Q: What chemical problem does this site pose? The target is a NadR/Ttd14 AAA domain-containing protein from Chloroflexota, possibly a single domain of it, and the binder is a nanobody.

Target sequence: MTNTPPTIAVVGPCASGKSTLIEKLKKRGYTAKHIAQEHSFVPDLWRKRAEPDVLIYLDVSFEESKQRQNISESPKSLYKNQIERLRHAREHADLFLNTTNLTPGEVFQQVQEYINQLKL

Starting nanobody: QVQLQESGGGLVQAGGSLRLSCAASGNIDSRNPMGWYRQAPGKEREFVAGIRRRYTNYADSVKGRFTISRDNAKNTVYLQMNSLKPEDTAVYYCAARGGVYASLYWGQGTQVTVSS

Predicted complex (target, then binder):
């Protein structure tokens, strides 16, 4: 048998870098899925939609999220709702990364290093 | 806290097959990587195959001949070894990782001998 790479799900609040990470992972041959857990009233949507081998939680601060979205005004309550909807995924994440001070390349590198540590 | 028990080793002719089993007990499940290393006389212990959930990886020397699988209900990992060669002769060790960055747990080893 040849190697079977992991299936990866990425969750996190808006502007945490999910889409960029997924694009980079797909270019390297991984099966990676964006799960819109932050917009779901189903607490474990990530599990029901993907059943991933690896769950990655990308975090970002409220202020950095606004900056990345080029929004000067946004109710913090919307961000807090996203964080609440993400609670189950955060508790079950294989990898938690705070992306507030990381570039997309740095996020990708840390994810690759983590996946390599899941090998024997 | 984690115990690994191998079985299925033995003597087989070249071209033959064996199936190794490793039963795990303790605080370990399908989220923990498990798999096999082997050590031939006078050589260093080398990776053979690993599995975590559905993710598998193999040493180049065994790809296409060996298949790793896992029965989650029994917390048991199998190594199906086909097309065996004399150079596959080694003690095969079950290994498991209790957490990311944790050291490996090891079984006692099971001898596999492939005769010409």
């Amino acid at each position: 048998m040849t190697n079977t790479p992991p299936t990866i799900a990425v969750v996190g609040p808006c502007a945490s870098g999910k889409s960029t990470l997924i694009e980079k992972l797909k270019k390297r041959g991984y099966t990676a899925k964006h799960i819109a857990q932050e917009h779901s009233f189903v607490p474990d949507l990530w599990r029901k939609r993907a059943e991933p081998d690896v769950l990655i939680y990308l975090d970002v601060s409220f202020e950095e999220s606004k900056q990345r979205q080029n929004i000067s005004e946004s109710p913090k309550s919307l961000y807090k709702n996203q964080i609440e909807r993400l609670r189950h995924a955060r508790e079950h994440a294989d990898l938690f990364l705070n992306t507030t001070n990381l570039t997309p390349g740095e996020v990708f590198q840390q994810v690759q290093e983590y996946i390599n540590q899941l090998k024997l | 806290q984690v115990q690994l028990q191998e079985s299925g080793g033995g003597l087989v002719q070249a071209g033959g097959s064996l199936r190794l089993s490793c039963a795990a007990s303790g605080n370990i499940d399908s989220r923990n990587p498990m798999g096999w290393y082997r050590q031939a006389p006078g050589k260093e212990r080398e990776f053979v195959a690993g599995i975590r959930r559905r993710y598998t990886n193999y040493a180049d020397s065994v790809k296409g001949r060996f298949t790793i699988s896992r029965d989650n209900a029994k917390n048991t990992v199998y190594l199906q070894m086909n097309s065996l060669k004399p150079e596959d002769t080694a003690v095969y060790y079950c290994a498991a990782r209790g957490g990311v960055y944790a050291s490996l747990y090891w079984g006692q080893g099971t001898q596999v001998t492939v005769s010409s």

A: The binder has to accommodate greasy, acidic and backbone groups together. The site combines the target's N-terminal stretch, the acidic D53 and D94, and its C-terminal helix and tail, including L118, K119 and L120. Structures and outcomes here are computed, with each effect judged from a predicted interface and nothing measured in a lab. Numbering is sequential along each chain, not by an antibody scheme.

Q: Each candidate alters the running best and is compared with it, beginning from the starting nanobody. How does G35W+Y55D fare?

A: It ranks far worse, and no reliable complex is predicted. In CDR1, G35 grazes target L120, while Y55 in CDR2 lies against target T4, P5, P6 and K119. Added bulk or lost aromatic packing could be responsible.

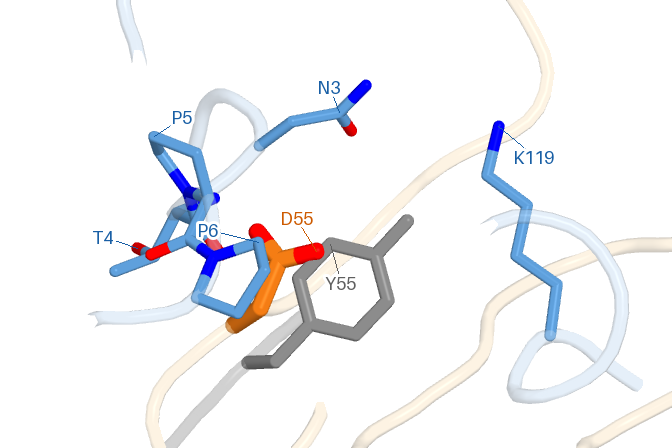
Y55D, laid onto the earlier pose, near target T4, P6 and K119, with the old side chain gray, the new one orange and target residues blue. These views use one predicted model apiece and draw its polar contacts as dashes; the text counts only contacts that most of the models share.

Q: What about R53A+A95F?

A: This is a much poorer predicted binder, with an uncertain placement. Alanine cannot keep the salt bridge from binder R53 to target D94, or its side-chain hydrogen bond to the target D53 backbone. But A95F also adds bulk in CDR3 near target L120, so the cause is unresolved.

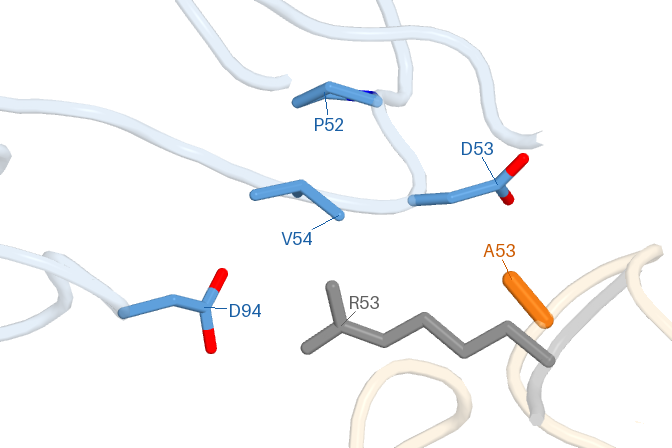
R53A beside target D53 and D94.

Q: And M34V+Y101T?

A: It ranks worse and has no dependable docking. Threonine removes a CDR3 ring that rests on target Q117, while M34 in CDR1 only skims target L120.

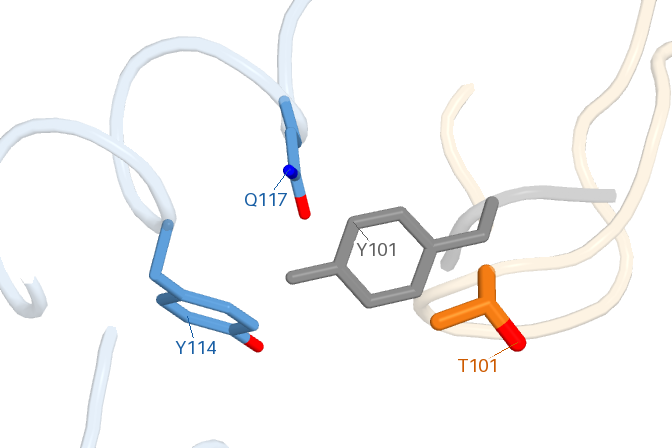
Y101T with target Y114 and Q117.

Q: What does M34V do alone?

A: It too is expected to be a weaker binder, with its position unresolved, so Y101T is not needed for a loss. The marginal contact with target L120 explains little. This position usually faces the nanobody core, and methionine may support CDR1 from within.

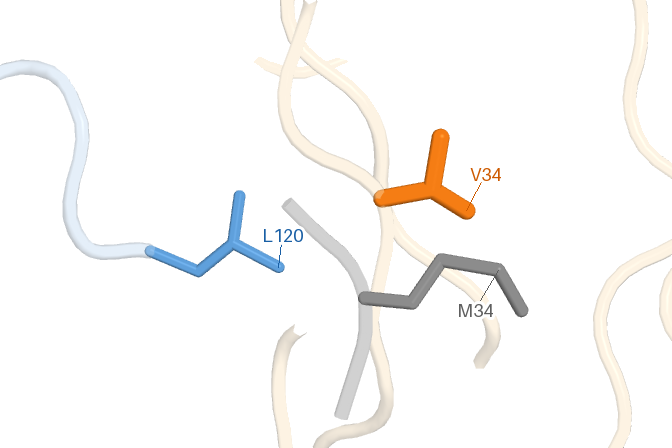
M34V near target L120.

Q: How does P33L compare?

A: It ranks far worse, leaving no trustworthy pose. P33 in CDR1 nestles against target L118 and L120. Leucine is also hydrophobic, so proline's compact shape or rigid backbone probably matters.

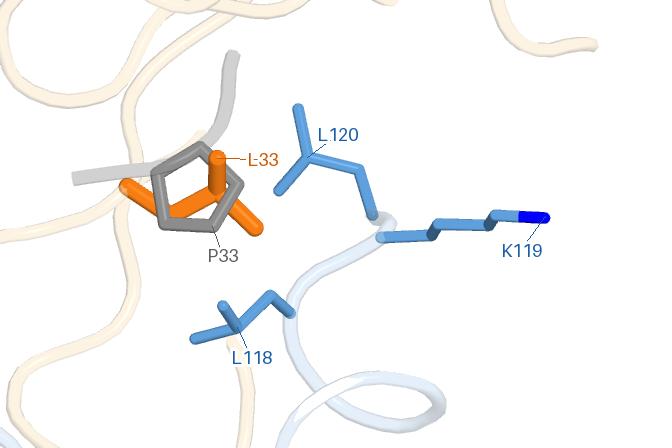
P33L facing target L118, K119 and L120.

Q: What happens with N57R+A95G?

A: The pair gives a poorer predicted binder that cannot be placed reliably. N57 in CDR2 only brushes target N3, as A95 does target L120, so the contacts offer no clear explanation.

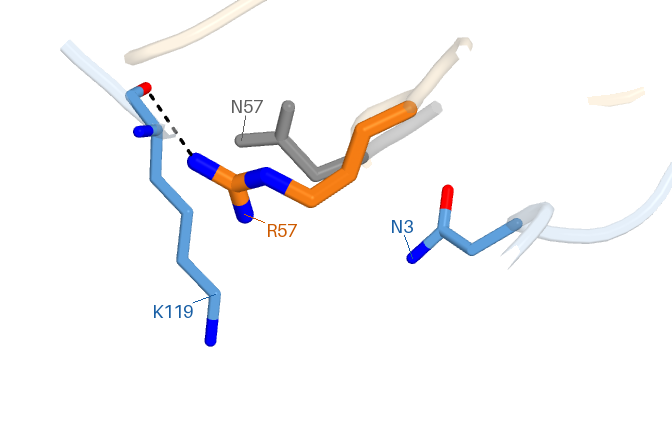
N57R near target N3 and K119.

Q: And M34D?

A: It is expected to be a much weaker binder, without a credible complex. M34 hardly reaches target L120, but if it supports the core, a buried charge would plausibly be more disruptive than valine.

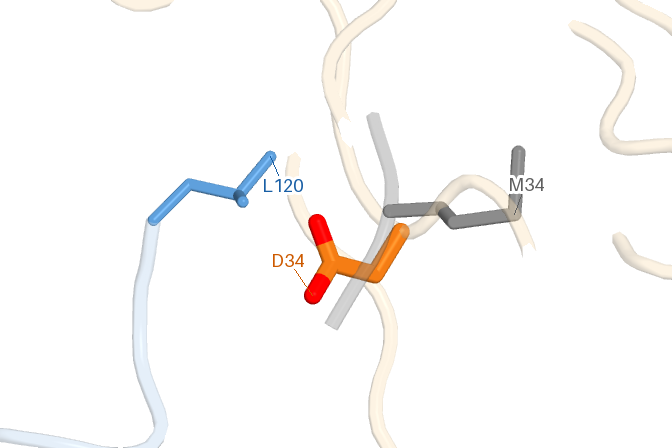
M34D, laid onto the earlier pose, near target L120.

Q: What does V100T do?

A: It ranks about the same, so the starting design remains the running best. V100 in CDR3 leans on target Y114 and Q117, whereas the similarly sized but polar threonine just grazes Y114. That packing seems to contribute little.

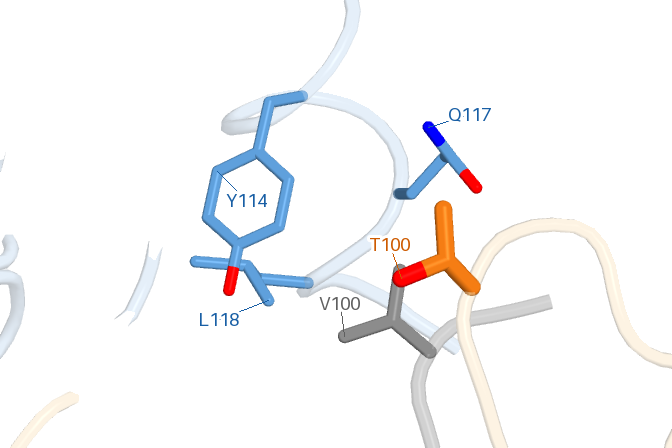
V100T beside target Y114, Q117 and L118.

Q: How about Y55M?

A: It is expected to be a much stronger binder and becomes the running best. Tyrosine lies across target T4, P5, P6 and K119, while methionine contacts P6 and reaches L118. Binder G64 also gains a backbone hydrogen bond with target M1. A flexible hydrophobic chain may fit between the target's termini better than a rigid ring.

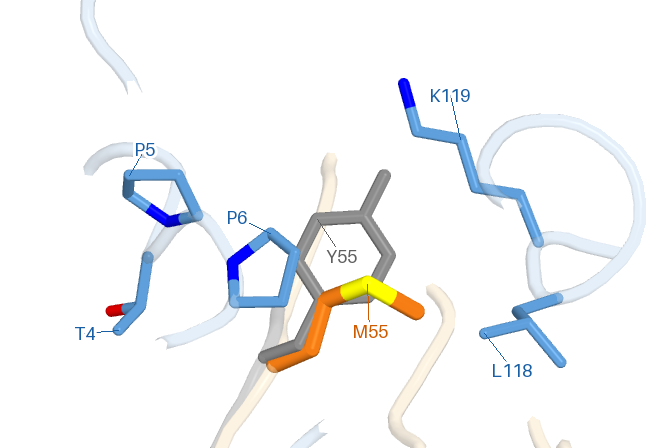
Y55M among target T4, P5, P6, L118 and K119.

Q: And R97K?

A: It ranks better and is carried forward with Y55M. Arginine at this CDR3 position hydrogen-bonds to the target K119 backbone, and lysine adds the backbone of Q117. Binder V100 now meets target L118, and binder Y101 meets target Y114. The smaller charged group may suit the exposed carbonyls at the helix end and let the loop settle closer.

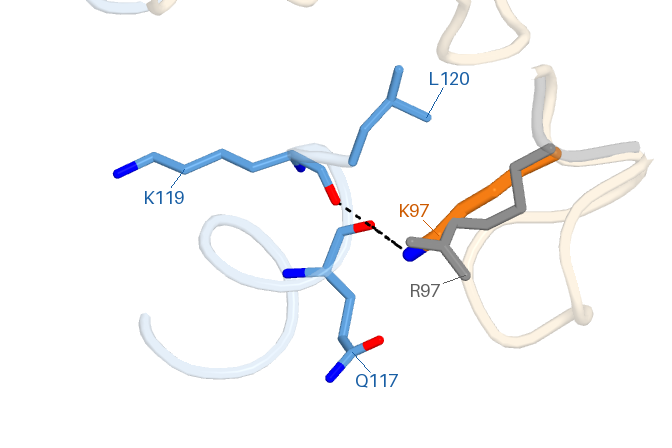
R97K with target Q117, K119 and L120.

Q: What comes of V100P?

A: It ranks far worse. The residue leaves target Y114, Q117 and L118 for H92, A93 and D94. Binder P33 loses target L118, binder R53 loses target D53, and binder R31 approaches the like-charged target R47. Proline may reshape CDR3 and shift the whole docking.

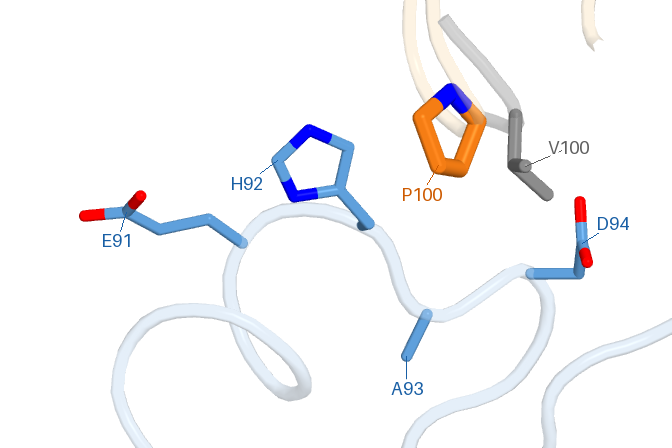
V100P near target H92, A93 and D94, with the old binder laid onto the new pose.

Q: What about G50R+V100L?

A: The result is a far poorer predicted binder with no settled orientation. G50 in CDR2 sits at the edge of target L120, where arginine might crowd the tail. Leucine also enlarges the residue facing target Y114, Q117 and L118, so neither can be singled out.

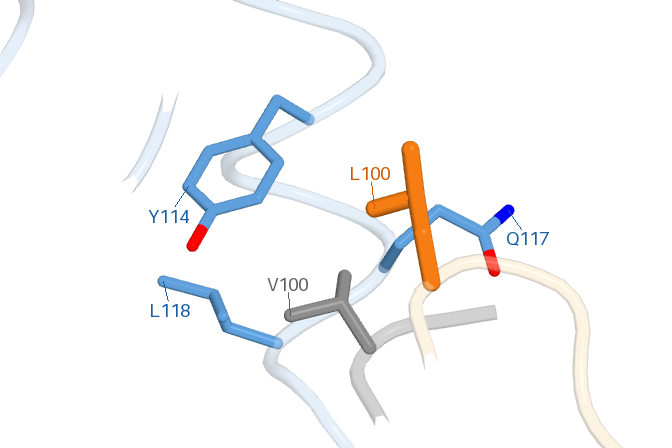
V100L beside target Y114, Q117 and L118.

Q: And G50S+R52F?

A: This candidate is expected to be a stronger binder and becomes the running best. Where glycine scarcely meets target L120, serine touches K119 and L120 and hydrogen-bonds to the K119 backbone. Phenylalanine, also in CDR2, keeps arginine's contact with target L118 but gives up its salt bridge to D94 and hydrogen bond to the D53 backbone. Binder K97 and L104 gain target L120, while binder F47 loses it and K97 loses its bond to the target K119 backbone. A better fit around the tail may outweigh these losses, though the credit belongs to the pair.

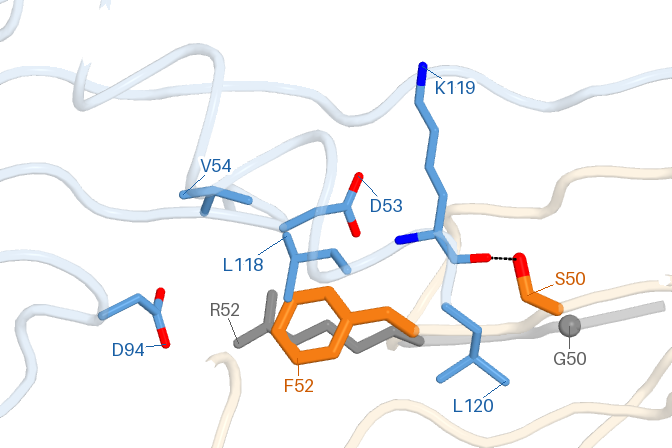
G50S+R52F with target D53, D94, L118, K119 and L120.

Q: How does V100A fare?

A: Its ranking is essentially unchanged, and valine stays. Alanine keeps target Y114 but drops Q117 and L118, and binder M55 loses target K119. As with threonine, reduced packing here seems to cost little.

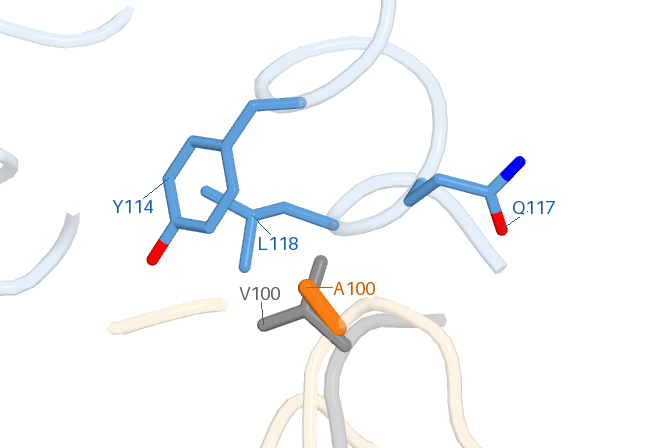
V100A near target Y114, Q117 and L118.

Q: What about P33R+S50F?

A: It ranks far worse. Arginine retains target L118 but loses L120, and phenylalanine loses both L120 and serine's hydrogen bond to the target K119 backbone. Binder M55 and V100 also part from target L118. Either bulky residue could be displacing the tail.

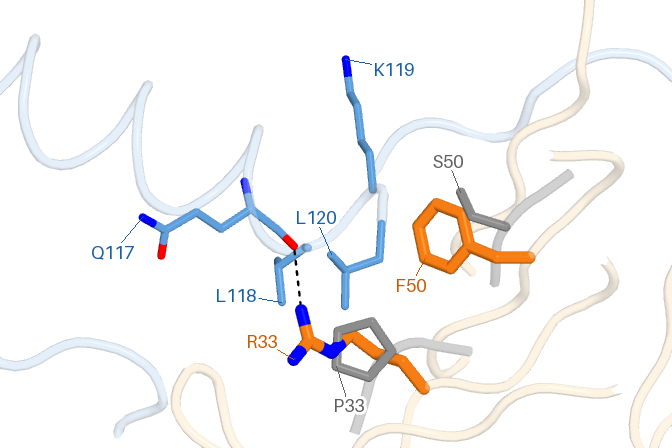
P33R+S50F around target L118, K119 and L120.

Q: And R54N?

A: It is a comparable predicted binder, and arginine is kept. This CDR2 residue gives up a salt bridge with target D53 and a hydrogen bond to the target E51 backbone. Asparagine preserves the main-chain bond to D53 and adds its own hydrogen bond, which may compensate.

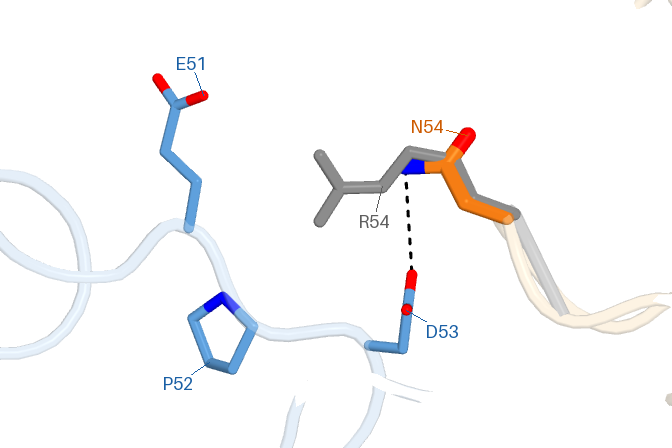
R54N beside target E51, P52 and D53.

Q: What does P33D do?

A: A much weaker binder is expected. Aspartate still touches target L120 and hydrogen-bonds to its backbone, but loses L118, while binder S50 and M55 lose target K119. As with leucine, the absence of proline's shape may be the problem, here compounded by a charge beside hydrophobic residues.

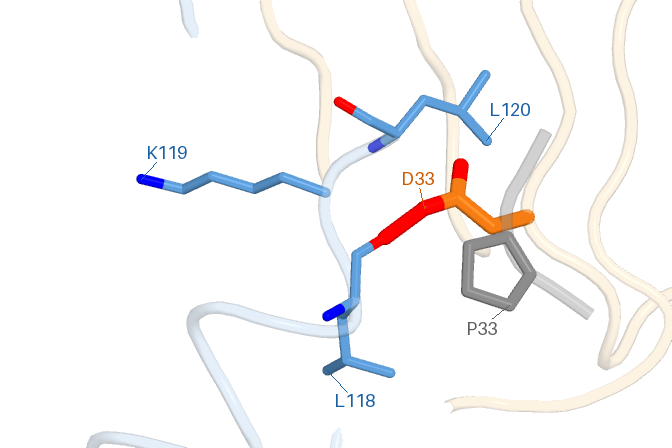
P33D facing target L118, K119 and L120.

Q: How about F52V?

A: It ranks far worse. Valine still meets target L118, though binder S50 loses its packing against target K119. The contacts change little for so large a drop, but valine may be too short to fill the space that phenylalanine or arginine occupies.

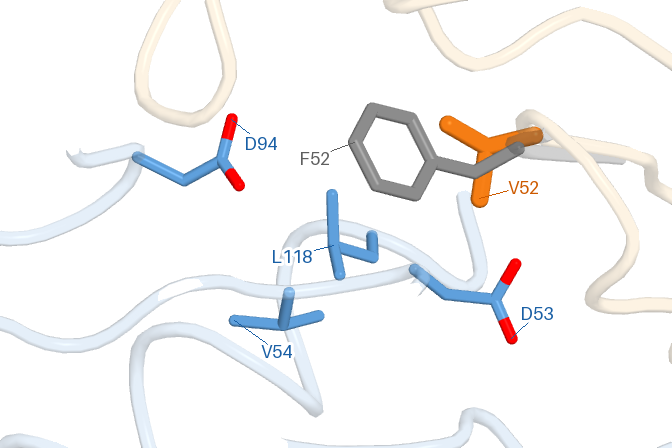
F52V with target D53, D94 and L118.

Q: And F52N?

A: This is a far poorer predicted binder. Asparagine trades packing against target L118 for a hydrogen bond to its backbone. Binder P33 and K97 pick up target K119, but binder S50 and M55 lose it. Again, a short side chain probably covers the leucine too poorly.

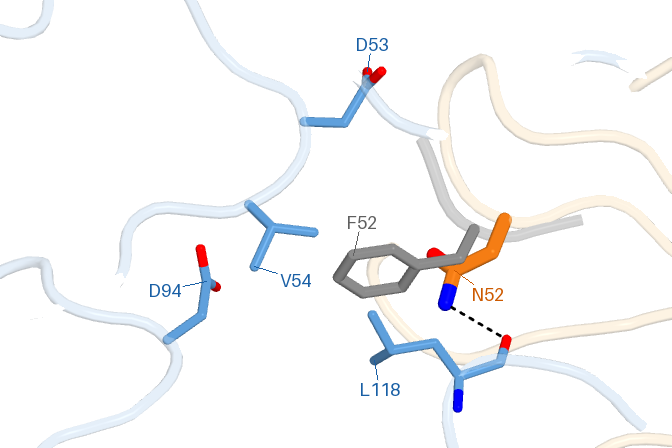
F52N with target D53, D94 and L118.

Q: Which design is best overall?

A: The one carrying G50S+R52F+Y55M+R97K, which ranks far better than the start and has a confidently predicted interface.

Final nanobody: QVQLQESGGGLVQAGGSLRLSCAASGNIDSRNPMGWYRQAPGKEREFVASIFRRMTNYADSVKGRFTISRDNAKNTVYLQMNSLKPEDTAVYYCAAKGGVYASLYWGQGTQVTVSS

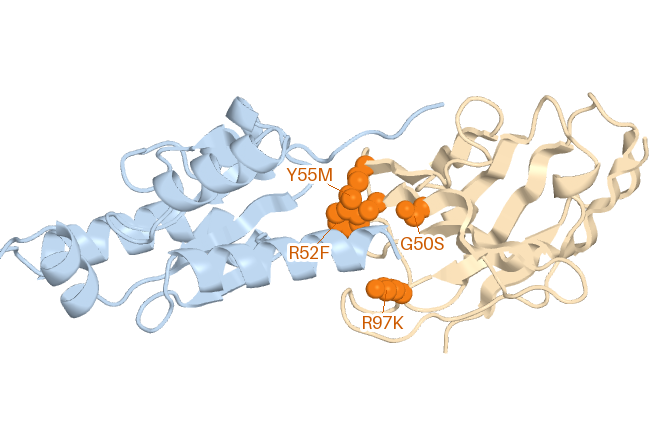
The final complex, with the target pale blue, the binder pale orange and side chains that differ from the start as orange spheres.

Q: What does this target want from a binder?

A: The predictions favor a close fit around target L118, K119 and L120. On the binder, that means compact proline at 33, flexible hydrophobic methionine at 55, lysine at 97 for the helix end, and small hydrogen-bonding serine at 50 paired with a large ring at 52. Binder T56 and Y58 hold the target's N-terminal stretch in the model, though neither is varied, and binder R53 and R54 meet the acidic patch. Position 54 also accepts neutral asparagine, and 100 accepts threonine or alanine.

The predictions disfavor replacing binder P33 or M34, shortening 52 and putting proline at 100. Bulk at 35, 50 or 95 is also suspect, although it appears only alongside other substitutions.